# Mutating a nanobody against a CBS domain-containing protein

The site considered here, on a CBS domain-containing protein from Rhodospirillales, mixes small hydrophobic side chains with acidic ones across helix, strand and loop. A binder must cover the nonpolar surface without stripping water from nearby carboxylates and backbone groups that it cannot pair with. All structures and binding outcomes below are computational predictions, and none has been measured.

Target sequence: MLISGVLAYKGHKIYEISPGASLREAASLLLEKNIGAVICSDGSGGIVGILSERDIARAFARMGTDMIALSVADAMSRDVVACAADDHVEEILEIMTETRCRHIPVVKDGEVLGLVSIGDLVKASKRST

Starting nanobody sequence: QVQLVESGGGLVQAGGSLRLSCAASGRGAGRFDMAWFRQAPGKEREFVAAVYKFRDIEYADSVKGRFTISRDNAKNTVFLQMNSLKPEDTAVYYCAAFYLTLGPVTEEQAAYWGQGTQVTVSS

Here is the predicted structure of the unmutated complex.
């Protein structure tokens, strides 16, 4: 199964947040859209990170109430691994395990098509049986 | 597990040329962004050039116009053609592989490193 098939099933909506936004704004966006992660973009068209619910939980564990003063840039994952739409689900699952990334942007022709989670790929791999 | 093996280093006079090769082998060897880094004695490792799937080829300013990175996808091999070599180019040159990315690579992001090949440019 290809990553493009996963996007066709889950949808192509992309949610973004500024790295200058607060973690509270990020948490509100995740809750409102019912998603586990967002792409961090500085408005110049480039991805500068990914912020997940996990990143927010880690910020709280590390900083306690001092996390209220943090921005998205302070908590986001900066080492953004990407995949292509024609990559195979099993290969991307292996990459997620090796890199400990739970969310990976999908790229085609230099543009981000969407964001896939480890849960999305596990679900898709079960359908192949 | 990807293995990277560099070759093509050696001793050359200033103004000369060398061509480095980096052969990648193992599972998924063709699915990485590739870069060259170098480390001179007593200095930190520095970026030289990168070839990407999702970005244009990138060069450090110090080598732009003199070095050319290229890739043979059929052989999973990356090349660094080094022309107009200077004594300042003397270093151990390392090949590095990166999971595909949208941003420029940094040393800390490398998934795999080669053992390095020595380039020595005499004046």
């Amino acid at each position: 199964m290809l990553i493009s098939g996963v996007l066709a099933y889950k949808g192509h909506k992309i949610y973004e947040i500024s790295p200058g936004a607060s973690l509270r704004e990020a948490a509100s966006l995740l809750l409102e859209k019912n998603i586990g992660a967002v792409i961090c973009s500085d408005g110049s068209g480039g991805i500068v990170g990914i912020l997940s619910e996990r990143d927010i939980a880690r910020a709280f564990a590390r900083m306690g109430t001092d996390m209220i003063a943090l921005s998205v840039a302070d908590a986001m994952s900066r080492d953004v691994v990407a995949c292509a739409a024609d990559d195979h689900v099993e290969e991307i699952l292996e990459i997620m395990t090796e890199t400990r990334c739970r969310h990976i942007p999908v790229v085609k022709d230099g543009e981000v098509l969407g964001l896939v989670s480890i849960g999305d790929l596990v679900k898709a791999s079960k359908r192949s049986t | 597990q990807v293995q990277l093996v560099e070759s093509g280093g050696g001793l050359v006079q200033a103004g000369g040329s060398l061509r480095l090769s980096c052969a990648a082998s193992g599972r998924g060897a063709g699915r990485f962004d590739m870069a060259w880094f170098r480390q001179a004695p007593g200095k930190e490792r520095e970026f030289v050039a990168a070839v990407y799937k999702f970005r244009d080829i990138e060069y450090a300013d110090s080598v732009k116009g003199r070095f050319t990175i290229s890739r043979d996808n059929a052989k999973n091999t990356v090349f660094l053609q080094m022309n107009s070599l200077k004594p300042e180019d003397t270093a151990v040159y390392y090949c590095a592989a990166f999971y595909l990315t949208l941003g420029p690579v940094t040393e800390e992001q490398a998934a795999y490193w080669g053992q390095g090949t020595q380039v020595t440019v005499s004046s």

Numbering runs sequentially along each chain and follows no antibody scheme. In the 123-residue starting binder, Arg27 and Arg31 of CDR1 form salt bridges with target acids, and Phe54 of CDR2 rests on a largely nonpolar patch. CDR3 contributes Tyr99 through Leu102, along with Gln109. Each round mutates the parent, the best design so far, and is judged against it.

## Round 1: F54I and L102Y

For the F54I and L102Y variant, predicted affinity falls sharply. In the parent, Phe54 covers target Ala82, Cys83, Ala84 and Val107, while Leu102 meets target Ile47, Ala82 and Val107. The variant cannot be placed reliably. Losing a flat ring and adding a bulky phenol could each spoil this shared patch. The parent stays.

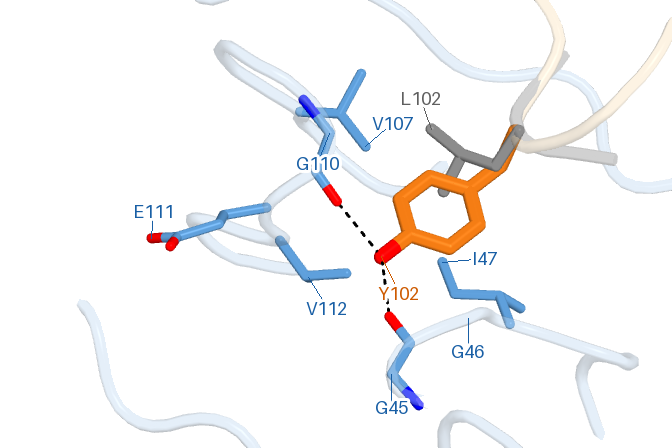
L102Y near target Ile47, Val107 and Gly110, with the old side chain gray, the new one orange and target residues blue. Only one of the repeated predictions is pictured each time, with dashes for its possible hydrogen bonds; the description keeps to bonds found in a majority of the models.

## Round 2: F54W and L102F

According to the model, F54W with L102F decreases binding. No dependable pose shows what becomes of the packing around target Ala82 and Val107. Both side chains grow while remaining hydrophobic, which suggests that shape matters here as well as nonpolar area. Neither mutation is kept.

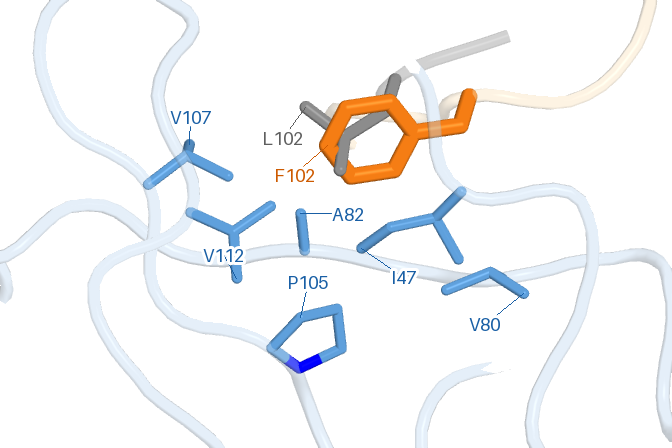
L102F among target Ile47, Val80, Ala82 and Val107.

## Round 3: F54Y and L102I

Were the binder to take on F54Y and L102I, the expected result would be a large loss of binding. These conservative changes add a hydroxyl and move a branch point toward the backbone, yet the binder's placement becomes uncertain. At least one seems poorly suited to the nonpolar patch, and the parent stands.

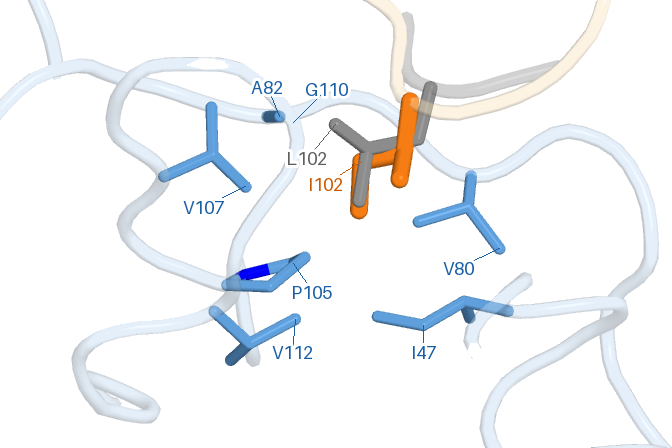
L102I beside target Ile47, Ala82, Pro105 and Val107.

## Round 4: T101L and Q109H

When T101L and Q109H are modeled, the complex is destabilized. The parent's Thr101 hydrogen-bonds to the backbone of target Val80, and its Gln109 to target Asp79. Leucine has no hydroxyl, and histidine presents its polar atoms differently from glutamine. Lost hydrogen bonding is plausible, but the pose is too uncertain to confirm it. Both mutations are dropped.

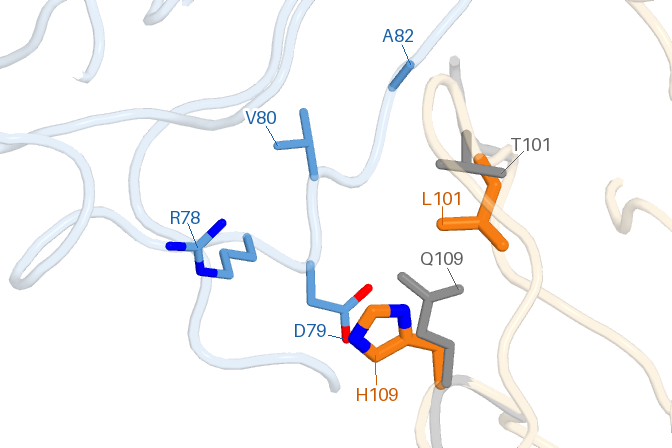
T101L and Q109H laid onto the parent's pose, near target Arg78, Asp79, Val80 and Ala82.

## Round 5: E58Q and L100H

Together, E58Q and L100H raise this binder's predicted affinity greatly. Position 58 in CDR2 has no lasting target contact before or after, and His100 keeps the backbone hydrogen bond that Leu100 makes with target Ala82. Elsewhere, binder Arg31 moves from target Asp87 and Glu91 to Glu94 and Glu98, and binder Tyr99 gains packing against target Glu98.

Contacts at the mutated positions do not explain the gain. Removing a negative charge may help against an acidic site, although the two effects cannot be separated. This variant becomes the parent.

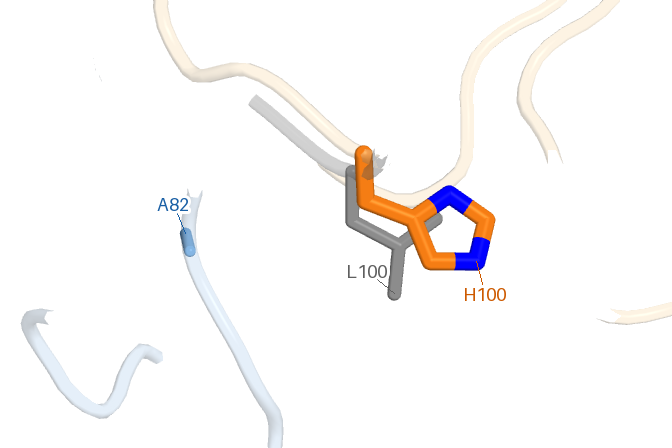
L100H next to target Ala82.

## Round 6: R31L and T101I

Swapped into the parent, R31L and T101I severely impair predicted binding. Binder Leu31 lies against target Glu91 and Ile95 but cannot replace arginine's salt bridges to Glu94 and Glu98. Binder Ile101 only grazes target Val80, where threonine makes a hydrogen bond, and other CDR3 packing recedes. Nonpolar contact appears to be a poor exchange for these polar interactions. The parent is retained.

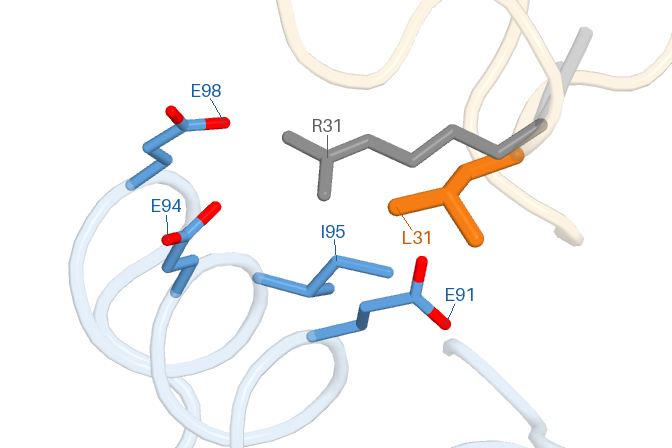
R31L facing target Glu91, Glu94, Ile95 and Glu98.

## Round 7: Y99L and L102F

For the Y99L and L102F variant, computed affinity drops far below the parent's. Binder Tyr99 normally lies across target Val81, Ile95, Glu98 and Thr99 and hydrogen-bonds to Glu98. Leucine offers neither ring nor hydroxyl, while phenylalanine may crowd the space that binder Leu102 fills. No trustworthy pose emerges to distinguish these explanations, and the pair is discarded.

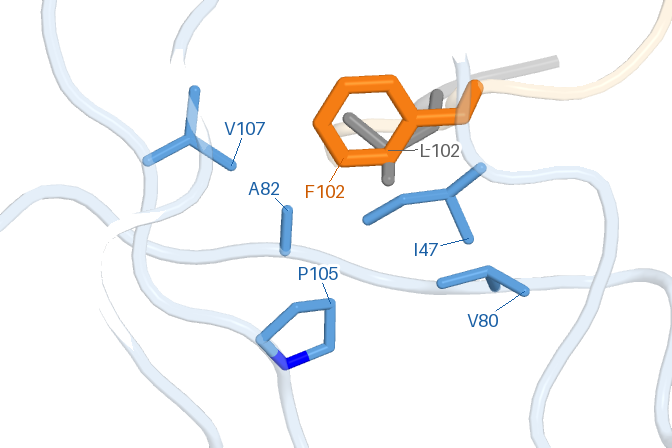
L102F with target Ile47, Val80, Ala82, Pro105 and Val107.

## Round 8: G28R

In the model, G28R increases binding. Glycine at this CDR1 position makes no persistent contact, whereas arginine lies along target Glu91 and forms salt bridges with Glu94 and Glu98. Binder Arg31 gives up those two acids and returns to target Glu91. Binder Leu102 gains contact with target Pro105, while binder Lys53 loses a salt bridge to target Asp87.

This lone mutation earns the credit, probably because another long cationic side chain lets CDR1 engage more of the acidic helix. G28R is carried forward.

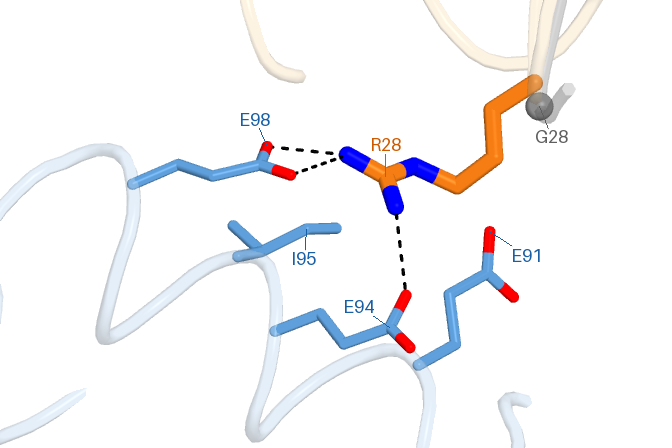
G28R alongside target Glu91, Glu94, Ile95 and Glu98.

## Round 9: R27G and Y99Q

Adopting R27G and Y99Q would bring a large predicted loss of binding. Gly27 forfeits the salt bridge to target Glu94. Gln99 still touches target Thr99 but loses tyrosine's packing on Val81 and Ile95 and its hydrogen bond to Glu98. Binder Arg28 also loses its salt bridges, and new ones from binder Arg31 and Lys53 apparently cannot compensate. The parent is unchanged.

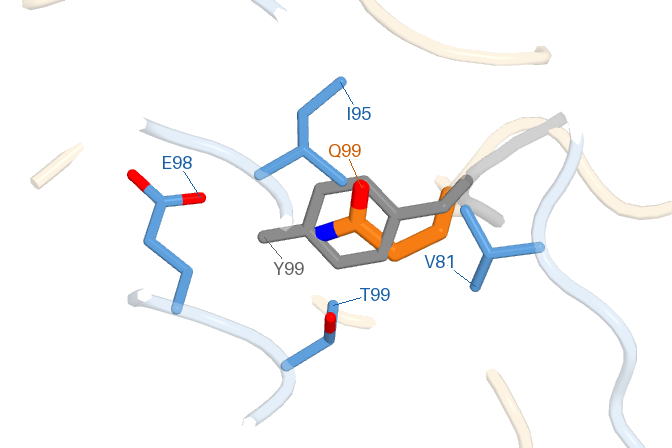
Y99Q near target Val81, Ile95, Glu98 and Thr99.

## Round 10: H100N and Q109K

When H100N and Q109K are modeled, the complex is about as stable as before. Asn100 preserves the backbone hydrogen bond with target Ala82, and Lys109 rests against target Asp79 as glutamine does, forming no salt bridge. Other contacts shift both ways: binder Lys53 regains target Asp87, while binder Thr101 loses its hydrogen bond. Position 100 may accept different residues because it binds through its main chain. With no clear gain, the parent stays.

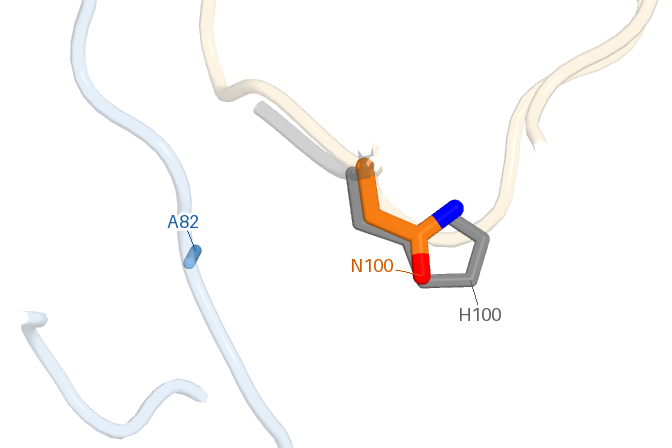
H100N beside target Ala82.

## Round 11: K53F and Y99R

K53F and Y99R lower this binder's expected affinity steeply. In the parent, Lys53 of CDR2 only brushes target Ala84 and Asp87, whereas Tyr99 is closely engaged. The variant has no well-defined bound position. Arginine may be too polar for target Val81 and Ile95, though losing the lysine's charge could also contribute. Neither change is adopted.

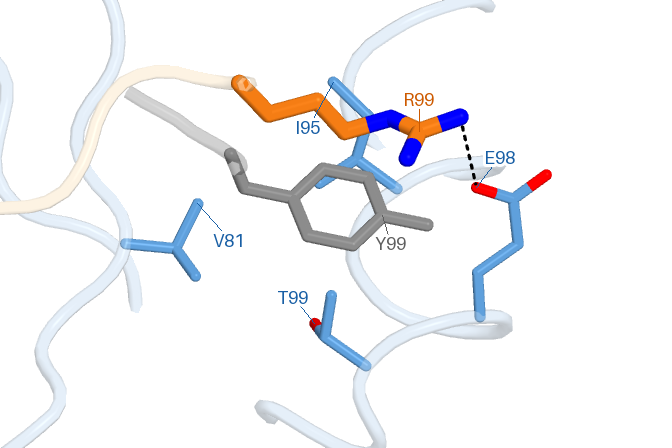
Y99R among target Val81, Ile95, Glu98 and Thr99.

## Round 12: Y99K

Introduced alone, Y99K badly impairs modeled binding. The new contacts cannot be assigned with confidence, but the loss traces to this position. Although target Glu98 is close, a positive charge seems unable to replace a ring that covers nonpolar surface and also delivers a hydrogen bond. The parent keeps Tyr99.

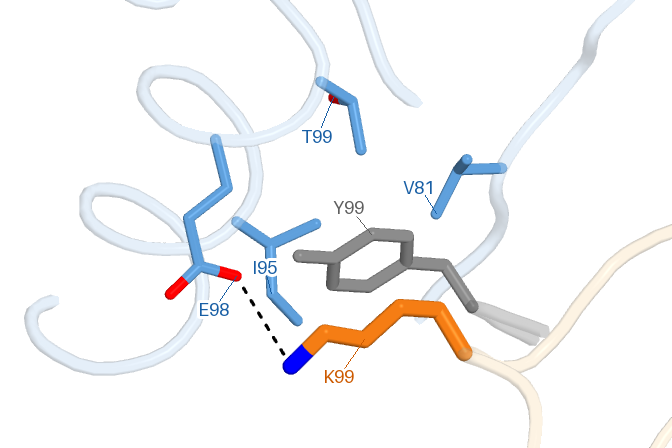
Y99K with target Val81, Ile95, Glu98 and Thr99.

## Round 13: G103V and E107A

For the G103V and E107A variant, predicted affinity rises. Val103 in CDR3 settles against target Val48 and Val80, where glycine makes no stable contact, although binder Leu102 lets go of target Ile47. Binder position 107 has no regular target contact as either glutamate or alanine. Added hydrophobic burial is a likely contributor, and reduced negative charge may be another. Both mutations enter the parent.

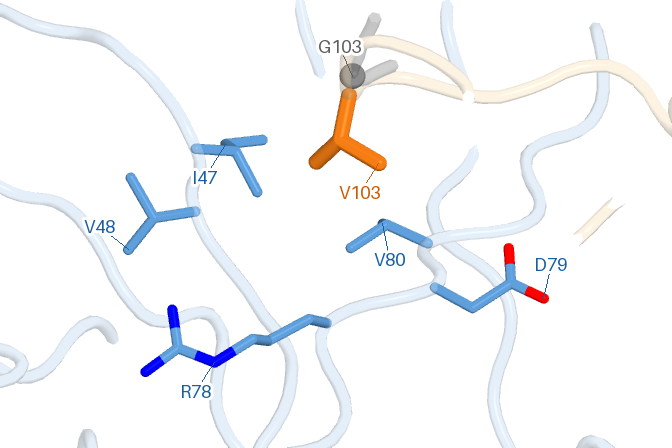
G103V near target Ile47, Val48 and Val80.

## Round 14: R28H and Y99I

According to the model, R28H with Y99I greatly decreases binding. The shorter, mostly neutral His28 scarcely reaches target Glu91 and Glu94 and makes none of arginine's salt bridges. Ile99 maintains packing on target Val81, Ile95 and Thr99 but cannot hydrogen-bond to Glu98. That packing appears insufficient once both positions lose their polar links to the helix. The variant is set aside.

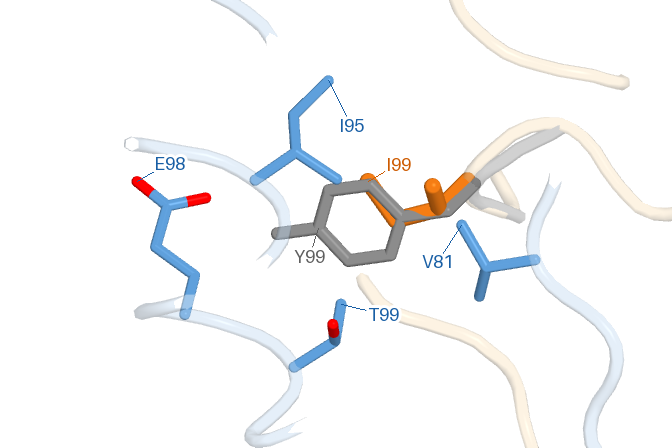
Y99I facing target Val81, Ile95, Glu98 and Thr99.

## Round 15: R28L and L102V

Were the parent to acquire R28L and L102V, predicted binding would weaken drastically. Leu28 disengages from the target's acidic helix. Val102 keeps the backbone hydrogen bond with target Val80 and picks up Ile47, but no longer reaches Ala82 or Pro105. Lost charge pairing and shorter reach may both matter. The parent remains.

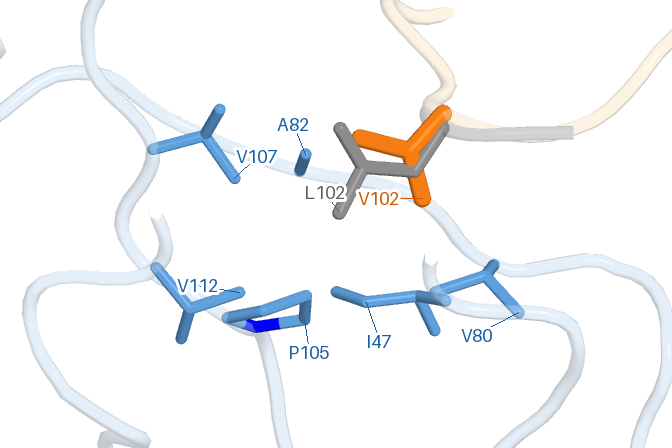
L102V amid target Ile47, Val80, Ala82, Pro105 and Val107.

## Round 16: L102Y and V103I

With L102Y and V103I, the modeled complex is strongly destabilized. Tyr102 shifts toward target Gly46 and Ile47 and hydrogen-bonds to the backbone of Gly110, giving up leucine's main-chain bond with target Val80. Ile103 keeps target Val80 but trades Val48 for Arg78. The extra bulk seems to pull CDR3 out of alignment with the target loop. Neither mutation is retained.

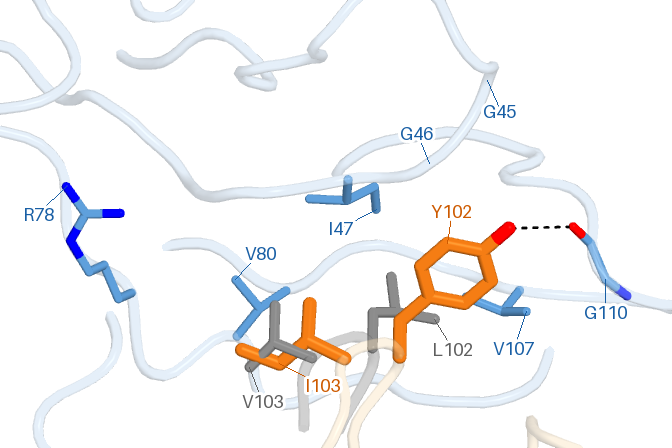
L102Y and V103I near target Gly46, Ile47, Arg78, Val80 and Gly110.

## Round 17: F54M

F54M lowers this binder's computed affinity. Methionine touches the same target residues as phenylalanine, namely Ala82, Cys83, Ala84 and Val107, so the contacts alone do not explain the loss. A rigid, flat ring may cover the patch at less conformational cost than a flexible chain. Phe54 stays.

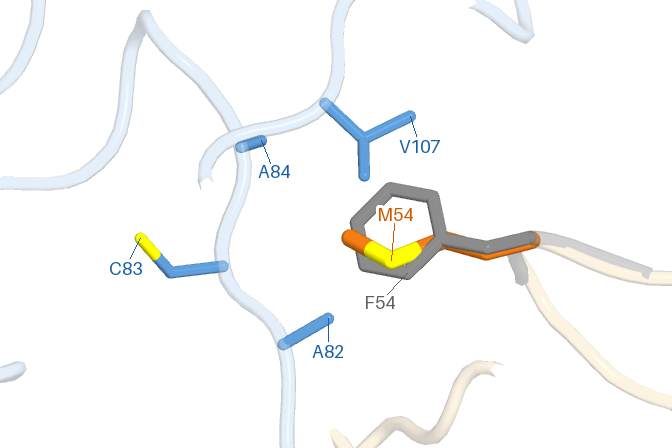
F54M against target Ala82, Cys83, Ala84 and Val107.

## What the target asks of a binder

The best design is the Round 13 variant, which carries G28R, E58Q, L100H, G103V and E107A. Its interface is modeled with confidence, and its predicted binding is far better than the starting nanobody's.

Final nanobody sequence: QVQLVESGGGLVQAGGSLRLSCAASGRRAGRFDMAWFRQAPGKEREFVAAVYKFRDIQYADSVKGRFTISRDNAKNTVFLQMNSLKPEDTAVYYCAAFYHTLVPVTAEQAAYWGQGTQVTVSS

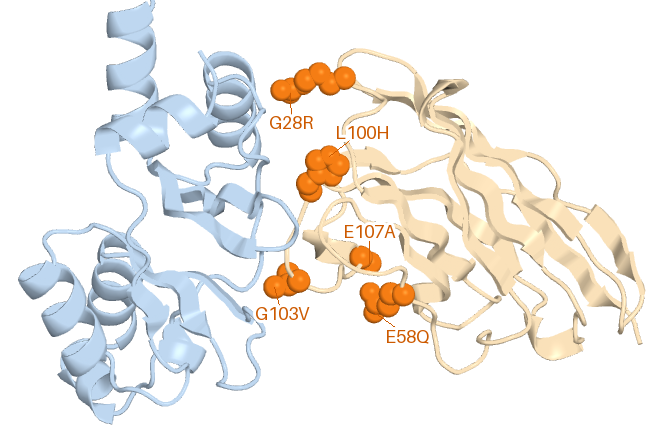
The whole final complex, with the target pale blue, the binder pale orange and side chains that differ from the start as orange spheres.

The predictions favor arginines at binder positions 27, 28 and 31, facing target Asp87, Glu91, Glu94 and Glu98, with the most direct evidence for Arg28. They favor phenylalanine at binder position 54 and tyrosine at 99, where the ring covers nonpolar surface and the hydroxyl can reach target Glu98. Binder residues 100 to 102 hydrogen-bond to the target backbone at Val80 and Ala82. Histidine or asparagine serves at 100, while the best design has a small hydroxyl side chain at 101, leucine at 102 and valine at 103. Removing the binder's noncontacting glutamates at 58 and 107 accompanies gains, though neither is tested alone.

The predictions disfavor lysine at binder position 99, despite the nearby acid, and methionine at 54. On the weaker evidence of paired mutations, they also disfavor removing CDR1 arginines, making position 101 hydrophobic, and placing aromatic or beta-branched residues at 102. Overall, they favor preserving the existing packing and adding matched side chains at its edges, cationic toward the target's acidic helix and compactly nonpolar toward its Val48 and Val80.